Design review of a minibinder against a Pichiaceae 4a-hydroxytetrahydrobiopterin dehydratase

The target is 4a-hydroxytetrahydrobiopterin dehydratase from Pichiaceae yeast, possibly a single domain of it, with this sequence: MSKIKYIKLSLTEISNSLKKLPVDYTQSQPWRLSVKSDIQPSVDKLTRQFTFKTFEDTWAFLTKVSMRSHLSGHHPKITTVYNSVEIELTTHDVEGLTELDFQLAKRFTNYANQIGEKPKM

Its site is a largely hydrophobic helical face beside an exposed strand edge. The starting binder has 68 residues: DSEEEEDNPEGEFTLDLAEGASVGDDKVLPAYKAFLIVFLKNADKLSKRDRRTSLRAMKKVYKELLNQ

Here is the predicted structure of the unmutated complex.
């Protein structure tokens, strides 16, 4: 029996991985850790909001995200309203975050940067 | 008894990407088809014009990925 392909990251590993994500200091909100409320909160979700200039750009982004998620076999929760997309990443099998969550976050950030997000104004 | 989508304001919806998933397949075409299925299940939340715009954006992305 081999180990689980996706290994749950420690808090230190999560902190280090978060620092390595591309950041657009001028225009976008960074990825953030989310606490799952209820009886026993845990840091097991990685979430970011993206805002684009047009509806067409938004759907180009959604398409890139969806196709990469399928190719990786890992599917985020996506909520979209007009030009706004919220992406939430987690690895259910380990009830936490894995390297795959951060690999996808990096890819999604690069897609948003390539398309061009709306300036925060 | 499992329908919780009571009130989706026009233009807001959650995409369930897993509904179109293919197990163990990492090819570009199946990935695109999976998203197309999700799009079609949610198309009634978009105007006819917005559906056309969305599909055009989706096809453009698909073509770009085929050329990688």
């Amino acid at each position: 029996m081999s180990k689980i392909k996706y290994i749950k990251l420690s808090l230190t590993e999560i902190s280090n991985s978060l620092k390595k994500l591309p950041v657009d200091y001028t225009q976008s909100q960074p990825w953030r850790l989310s606490v799952k409320s209820d009886i026993q909160p845990s840091v097991d979700k990685l979430t970011r909001q993206f805002t684009f200039k047009t509806f067409e750009d938004t759907w180009a982004f959604l398409t890139k995200v969806s196709m990469r998620s399928h190719l990786s076999g890992h599917h985020p929760k996506i909520t979209t309203v007009y030009n706004s997309v919220e992406i939430e990443l987690t690895t259910h099998d380990v009830e936490g975050l894995t390297e795959l969550d951060f690999q996808l976050a990096k890819r999604f950030t690069n897609y948003a940067n390539q398309i061009g997000e709306k300036p925060k104004m | 008894d499992s329908e919780e989508e009571e009130d989706n304001p026009e233009g807001e919806f959650t995409l369930d990407l897993a509904e179109g998933a293919s197990v163990g397949d990492d090819k570009v075409l199946p990935a695109y088809k999976a998203f197309l299925i999700v799009f079609l299940k949610n198309a009634d939340k978009l105007s006819k014009r917005d559906r056309r715009t969305s599909l055009r954006a989706m096809k453009k992305v698909y073509k770009e990925l085929l050329n990688q």

The target's helix presents Phe55, Trp59, Leu62, Thr63, Met67, His70 and Leu71, with charges at Glu56 and Lys64, and its strand runs from Ile78 to Val81. The binder pairs a short strand with that edge and lays its second and third helices over the helical face. All structures and binding outcomes here are computed, not measured. Each trial makes replacements in the parent, the best binder so far, and is compared with it.

Trial 1 makes L17F/R56K, and predicted binding is weaker. In the parent, Leu17 sits among target Ser66, His75, Pro76 and Ile78, while binder Arg56 forms a salt bridge with target Glu56. The variant cannot be placed reliably. A phenyl ring may be too bulky for the leucine's niche, but the two replacements are not separated here.

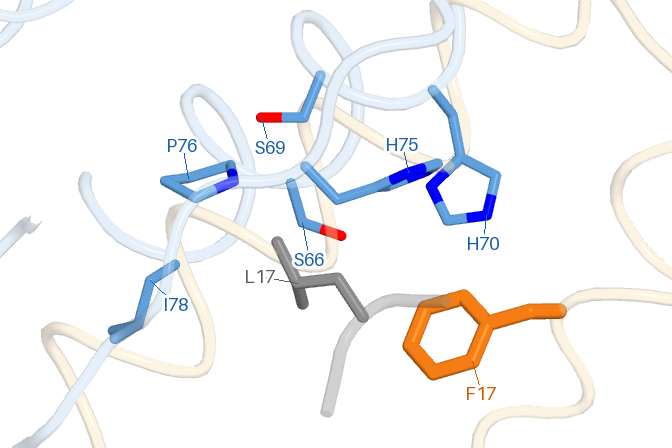
L17F overlaid on the parent's pose near target Ser66, His75, Pro76 and Ile78, with the old side chain gray, the new one orange and target residues blue. Only one of the repeated predictions is pictured each time, with dashes for its possible hydrogen bonds; some don't hold up in repeat predictions, and the text doesn't count them.

Carrying F35I/E64F in trial 2, the binder is expected to attach far less firmly. The parent's Phe35 lies against target Trp59, Leu62, Thr63 and Ser66, and its Glu64 pairs with target Lys64. No dependable model of the new complex emerges. Shrinking a central hydrophobic side chain and removing a charge pair could both contribute.

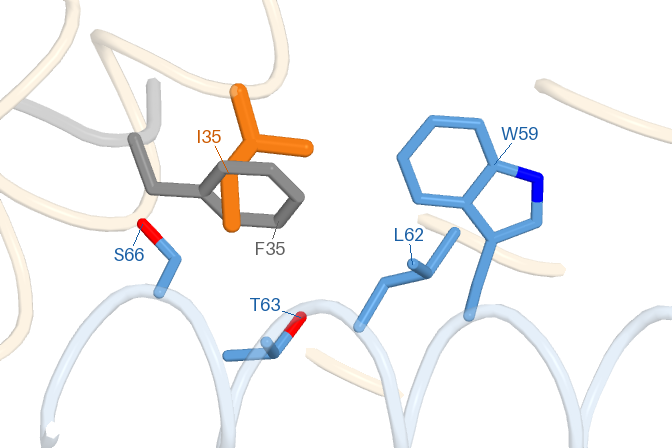
F35I with target Trp59, Leu62, Thr63 and Ser66.

With G11P in trial 3, predicted affinity falls. The binder's loop glycine grazes target Thr80, Val81 and Tyr82, whereas proline grazes only the latter two, and binder Ala57 loses contact with target Glu56. Proline may constrain the backbone leading into the strand, though these small changes explain little.

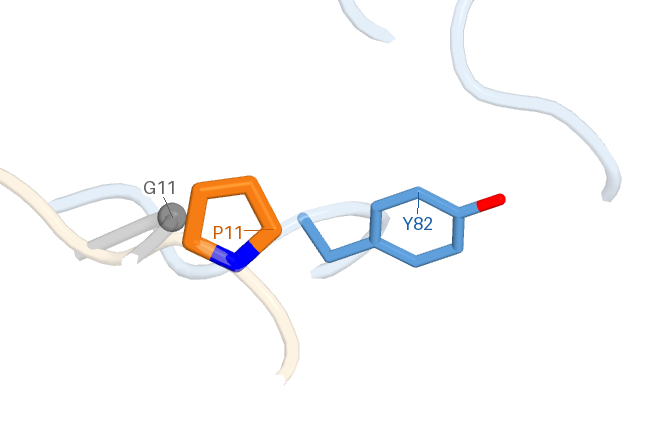
G11P beside target Tyr82.

The F13I variant of trial 4 is predicted to be a stronger binder than the parent and takes its place. Isoleucine keeps the backbone hydrogen bond to target Thr80 but gives up the ring's packing against target Trp59 and Thr80, while binder Ser54 gains contact with target Phe55. The preference of beta-branched residues for strands may outweigh the lost packing.

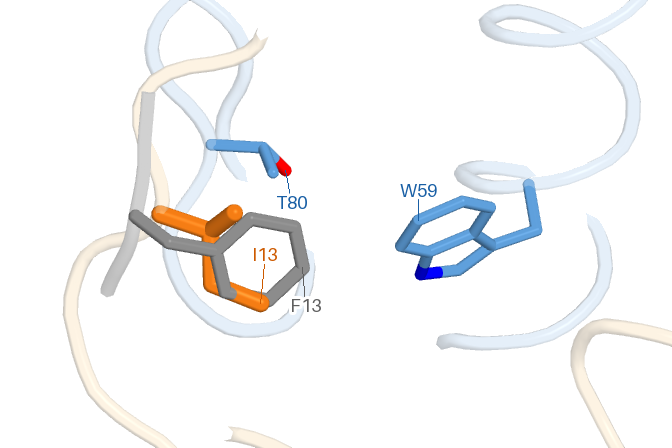
F13I with target Trp59 and Thr80.

Trial 5 evaluates G11P/K27T/D50Q, and the result is a tighter binder in the prediction, so all three carry forward. Binder positions 11 and 27 stay at the fringe, Gln50 meets target Phe55 as the aspartate did, and binder Ala57 gains contact with target Ala60. A neutral amide may suit an aromatic neighbour better than a carboxylate. Since G11P alone hurts the starting design, the benefit plausibly comes from its companions or the changed background.

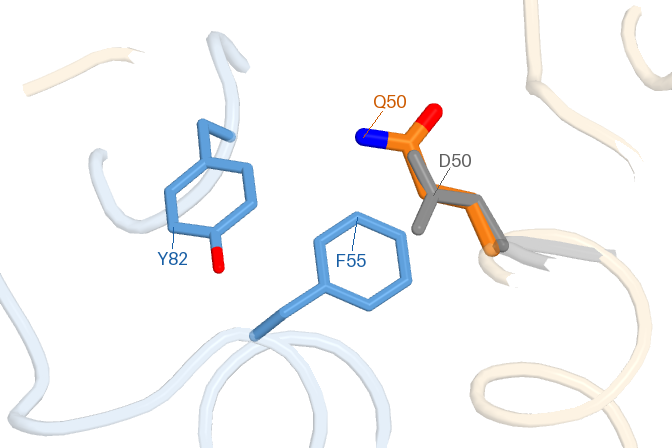
D50Q with target Phe55 and Tyr82.

In trial 6, computed affinity after A21E/F35A/Y62L stands far below the parent's. Binder Ala35 reaches only target Thr63, leaving target Trp59, Leu62 and Ser66. Binder position 21 loses its light touch on target His70 and His75, as does position 62 on target Met67. Loss of the Phe35 ring is the likeliest cause, in line with trial 2, though neither trial isolates it.

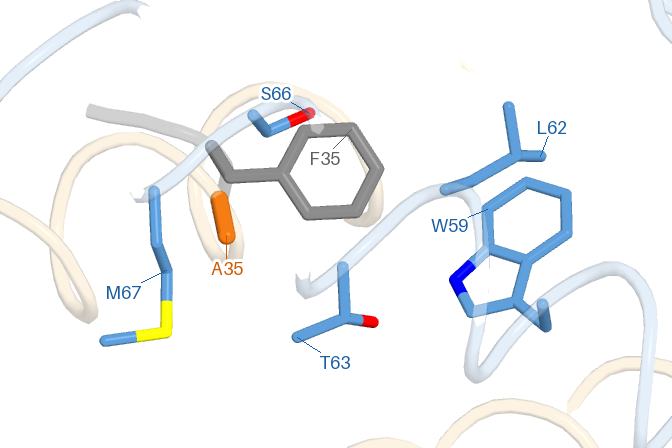
F35A with target Trp59, Leu62, Thr63, Ser66 and Met67.

Predicted binding after V61A, in trial 7, is much weaker. Alanine still meets target Ala60, Thr63 and Lys64, but contacts shift elsewhere. Binder Leu17, Ala34 and Thr53 lose target Pro76, His70 and Phe55 respectively, while binder Ile13 and Tyr62 gain target Trp59 and Met67. Valine's bulk may set how the third helix sits, and with it the rest of the binder.

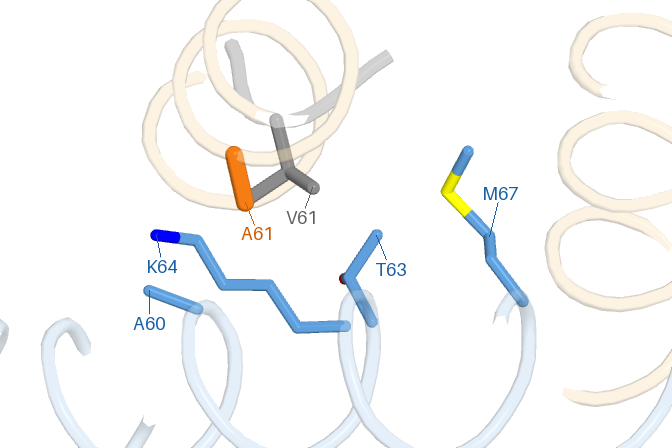
V61A with target Ala60, Thr63, Lys64 and Met67.

Carrying E3I/I13S/L15I in trial 8, the binder is modelled as attaching far less firmly. Its position 3 has no stable partner before or after. Its positions 13 and 15 lose their backbone hydrogen bonds to target Thr80 and Ile78, along with the leucine's packing against target Leu62 and Ile78, and neighbouring contacts go too. The strand pairing appears to fail, whether from serine's lower strand preference, the altered branching at 15, or both.

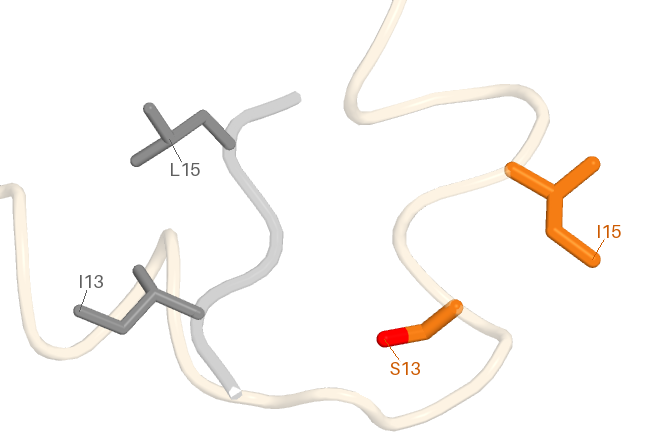
L15I and I13S, with the parent overlaid on the variant's pose.

With R56K in trial 9, predicted affinity stays about where it was, and the parent is kept. Lysine does not maintain the arginine's salt bridge to target Glu56, so that bridge seems dispensable. This also points to L17F as the probable source of the loss in trial 1.

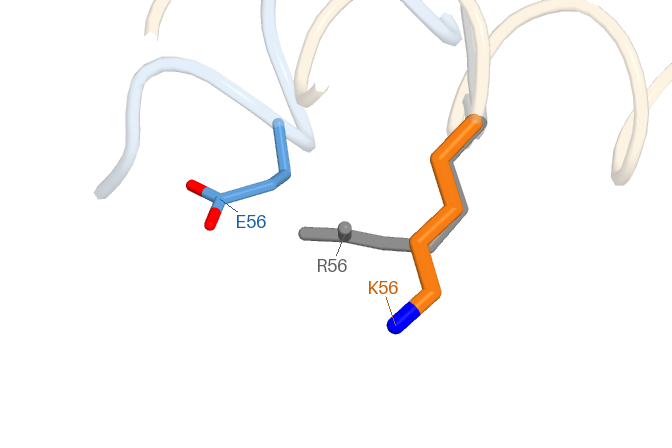
R56K beside target Glu56.

The E12V/L15R/A18L variant of trial 10 is predicted to be a much weaker binder. In the parent, Glu12 rests against target Thr79 and Val81, Leu15 against target Leu62 and Ile78, and Ala18 brushes target His75. The variant's placement is too uncertain to read contacts from. Putting a charged arginine into the leucine's hydrophobic seat is the most plausible problem.

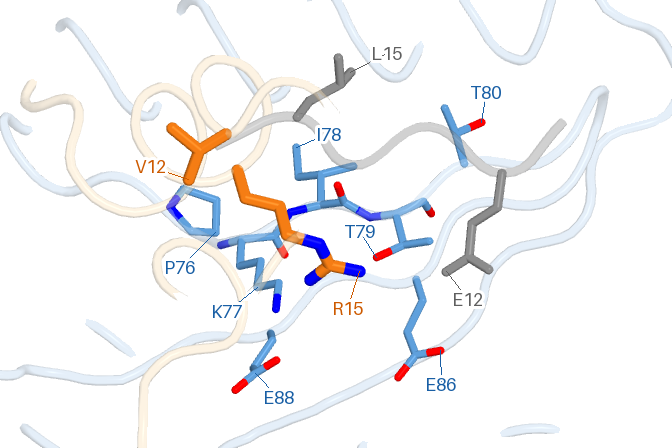
L15R and E12V overlaid on the parent's pose near target Lys77, Ile78, Thr79 and Thr80.

Trial 11 evaluates P30G/L65F, giving a predicted tighter binder that becomes the parent. Where binder Leu65 meets only target Met67, phenylalanine spans target Lys64, Met67 and Leu71. Binder Gly30 is as marginal a contact as the proline, but the backbone of binder Gly24 and Asp25 now hydrogen bonds to target His70. Broader hydrophobic cover and a loop freed to settle may both help.

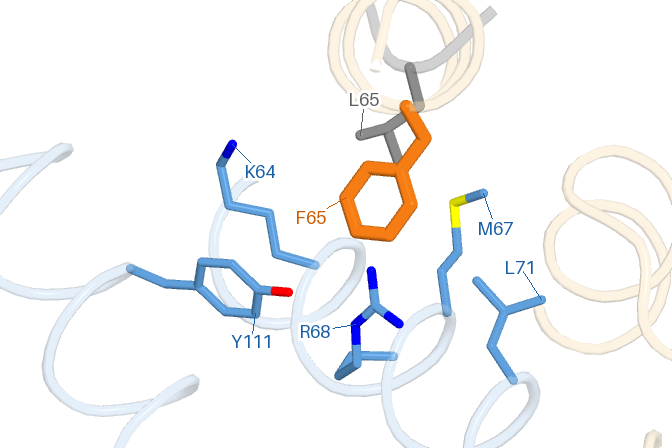
L65F with target Lys64, Met67, Arg68, Leu71 and Tyr111.

In trial 12, modelled affinity after T14L/A21Y/V61Y stands below the parent's. Binder Leu14 and Tyr21 now pack against target Lys77 and His75, and binder Tyr61 keeps the valine's partners. However, binder Met58 loses target Thr63, and binder Glu64 loses its salt bridge to target Lys64. Both losses flank position 61, suggesting that tyrosine there props the helix away.

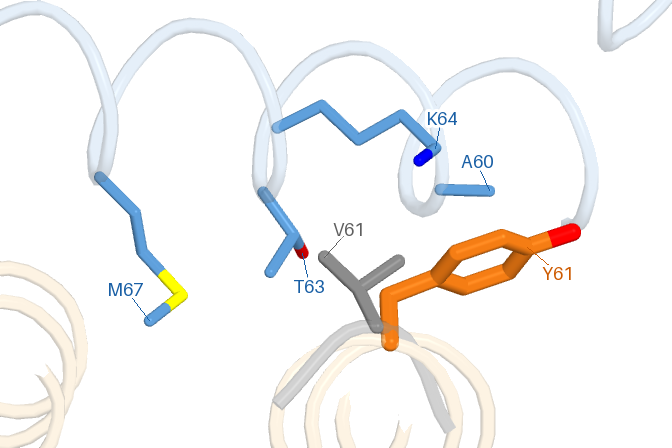
V61Y with target Ala60, Thr63, Lys64 and Met67.

Predicted binding after G30T, in trial 13, is about the same, and glycine stays. Threonine hydrogen bonds to target His70 and binder Asp26 reaches target Leu71, but binder Gly24 loses its own bond to that histidine. The exchange appears to be roughly even.

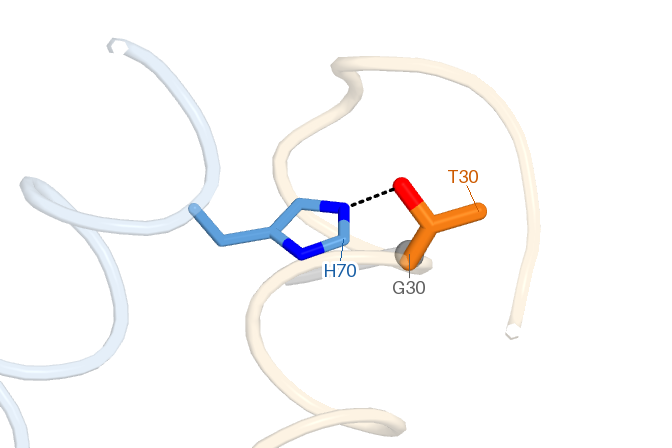
G30T beside target His70.

Carrying E12D/L15E/F65Y in trial 14, the binder is expected to attach much less firmly. The replacements shorten the side chain lying on target Thr79 and Val81, put a charge where leucine meets target Leu62 and Ile78, and add a hydroxyl to the ring covering target Met67 and Leu71. With no trustworthy structure for the variant, the cost of burying polar groups is only a likely explanation.

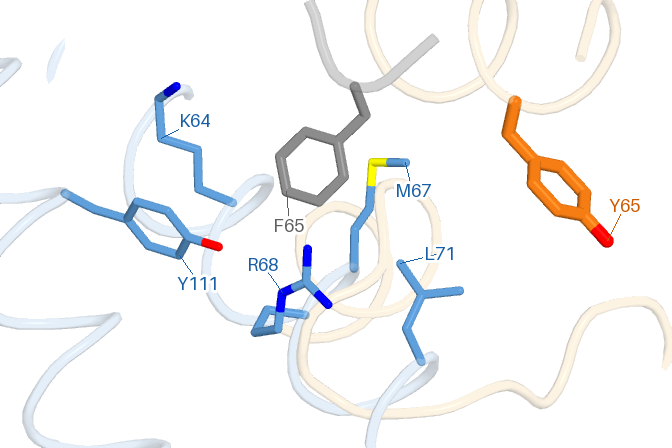
F65Y overlaid on the parent's pose near target Lys64, Met67, Arg68, Leu71 and Tyr111.

With Y32V/M58N in trial 15, computed affinity falls. Binder Val32 still touches target Met67, and binder Asn58 trades methionine's packing against target Thr63 for hydrogen bonds to target Trp59 and Thr63. Those bonds may not repay the cost of stripping water from an amide, and valine offers less surface than tyrosine. Either could account for the drop.

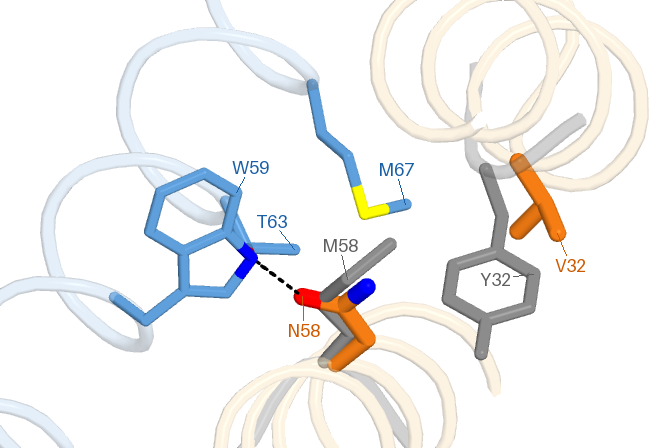
M58N and Y32V with target Trp59, Thr63 and Met67.

The G24K variant of trial 16 is essentially no different from the parent in predicted binding and is not kept. Binder position 24 loses its backbone hydrogen bond to target His70, but binder Val23 takes over the bond and also packs against the histidine. The loop seems able to engage it in more than one way.

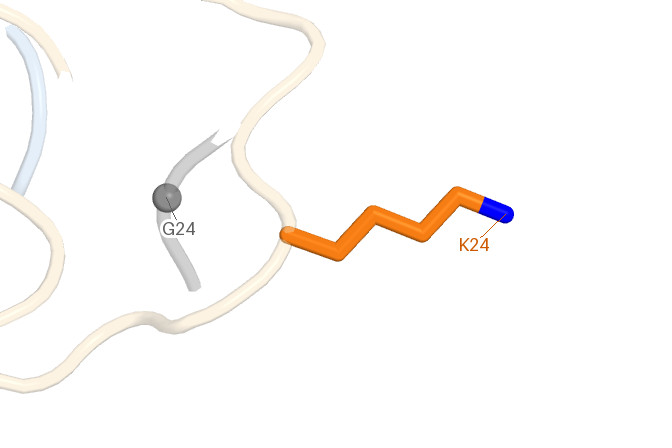
G24K, with the parent overlaid on the variant's pose.

Trial 17 evaluates G30S/S54Q/F65Y, and the prediction is a far looser binder. Its Ser30 displaces its Gly24 as a hydrogen bond partner of target His70, much as threonine does harmlessly in trial 13. Binder Gln54 adds target Phe55 to its contact with target Trp59, which loses binder Phe39 and gains binder Leu15. Binder Tyr65 keeps target Met67 but lets go of target Lys64 and Leu71. Crowding around the tryptophan and the added hydroxyl at 65 are both plausible causes.

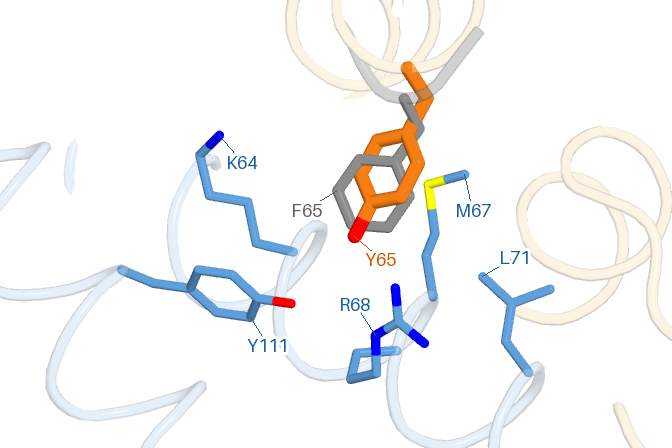
F65Y with target Lys64, Met67, Arg68, Leu71 and Tyr111.

In trial 18, predicted affinity after A21Y/A31S stands about level with that of the parent, which is retained. Binder Tyr21 packs against target His75, which alanine only skims, and binder Ser31 keeps contact with target Met67, His70 and Leu71. Binder Leu15 also gains target Trp59. Tolerance of A21Y here makes V61Y or T14L the likelier liability in trial 12.

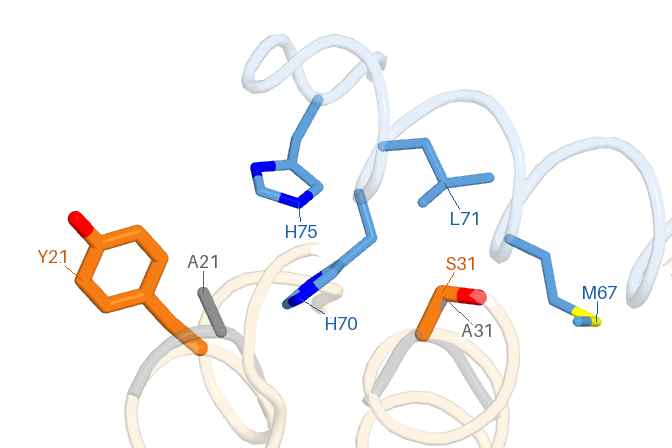
A31S and A21Y with target Met67, His70, Leu71 and His75.

The best design of the series is that of trial 11, carrying G11P/F13I/K27T/P30G/D50Q/L65F and predicted to bind far better than the start. Its sequence is: DSEEEEDNPEPEITLDLAEGASVGDDTVLGAYKAFLIVFLKNADKLSKRQRRTSLRAMKKVYKEFLNQ

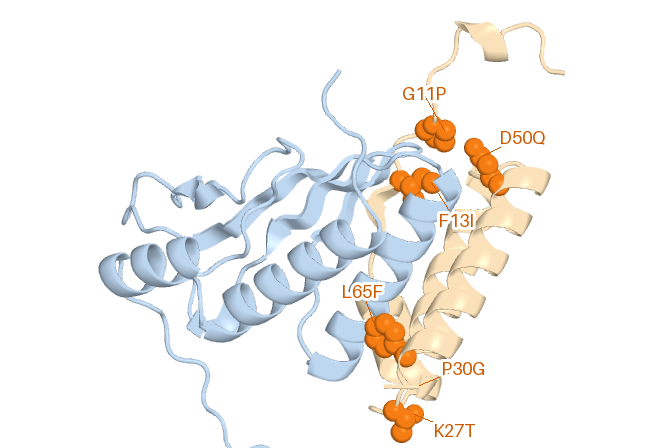
The final complex, with the target pale blue, the binder pale orange and side chains that differ from the start as orange spheres.

The predictions favor a binder that pairs with the target's strand edge and covers the adjacent helix with closely fitted hydrophobic side chains. In the binder, that means isoleucine at 13 and leucine at 15, backbone-bonded to target Thr80 and Ile78, and leucine at 17 by target Pro76. Over the helix, they favor phenylalanine at 35 against target Trp59 and Leu62, mid-sized valine at 61 against target Ala60 and Thr63, and phenylalanine at 65 across target Met67 and Leu71. Binder Tyr32, Met58 and a neutral residue at 50 probably help. Among these positions, only 13 and 61 are tested by single replacements, so the other preferences are less certain.

The predictions disfavor charge at binder position 15, smaller side chains at 35 or 61, aromatic bulk at 17 or 61, and added polarity at 13, 58 or 65. They leave latitude at binder positions 21, 24, 30, 31 and 56, where gaining or losing a contact makes little difference to expected affinity.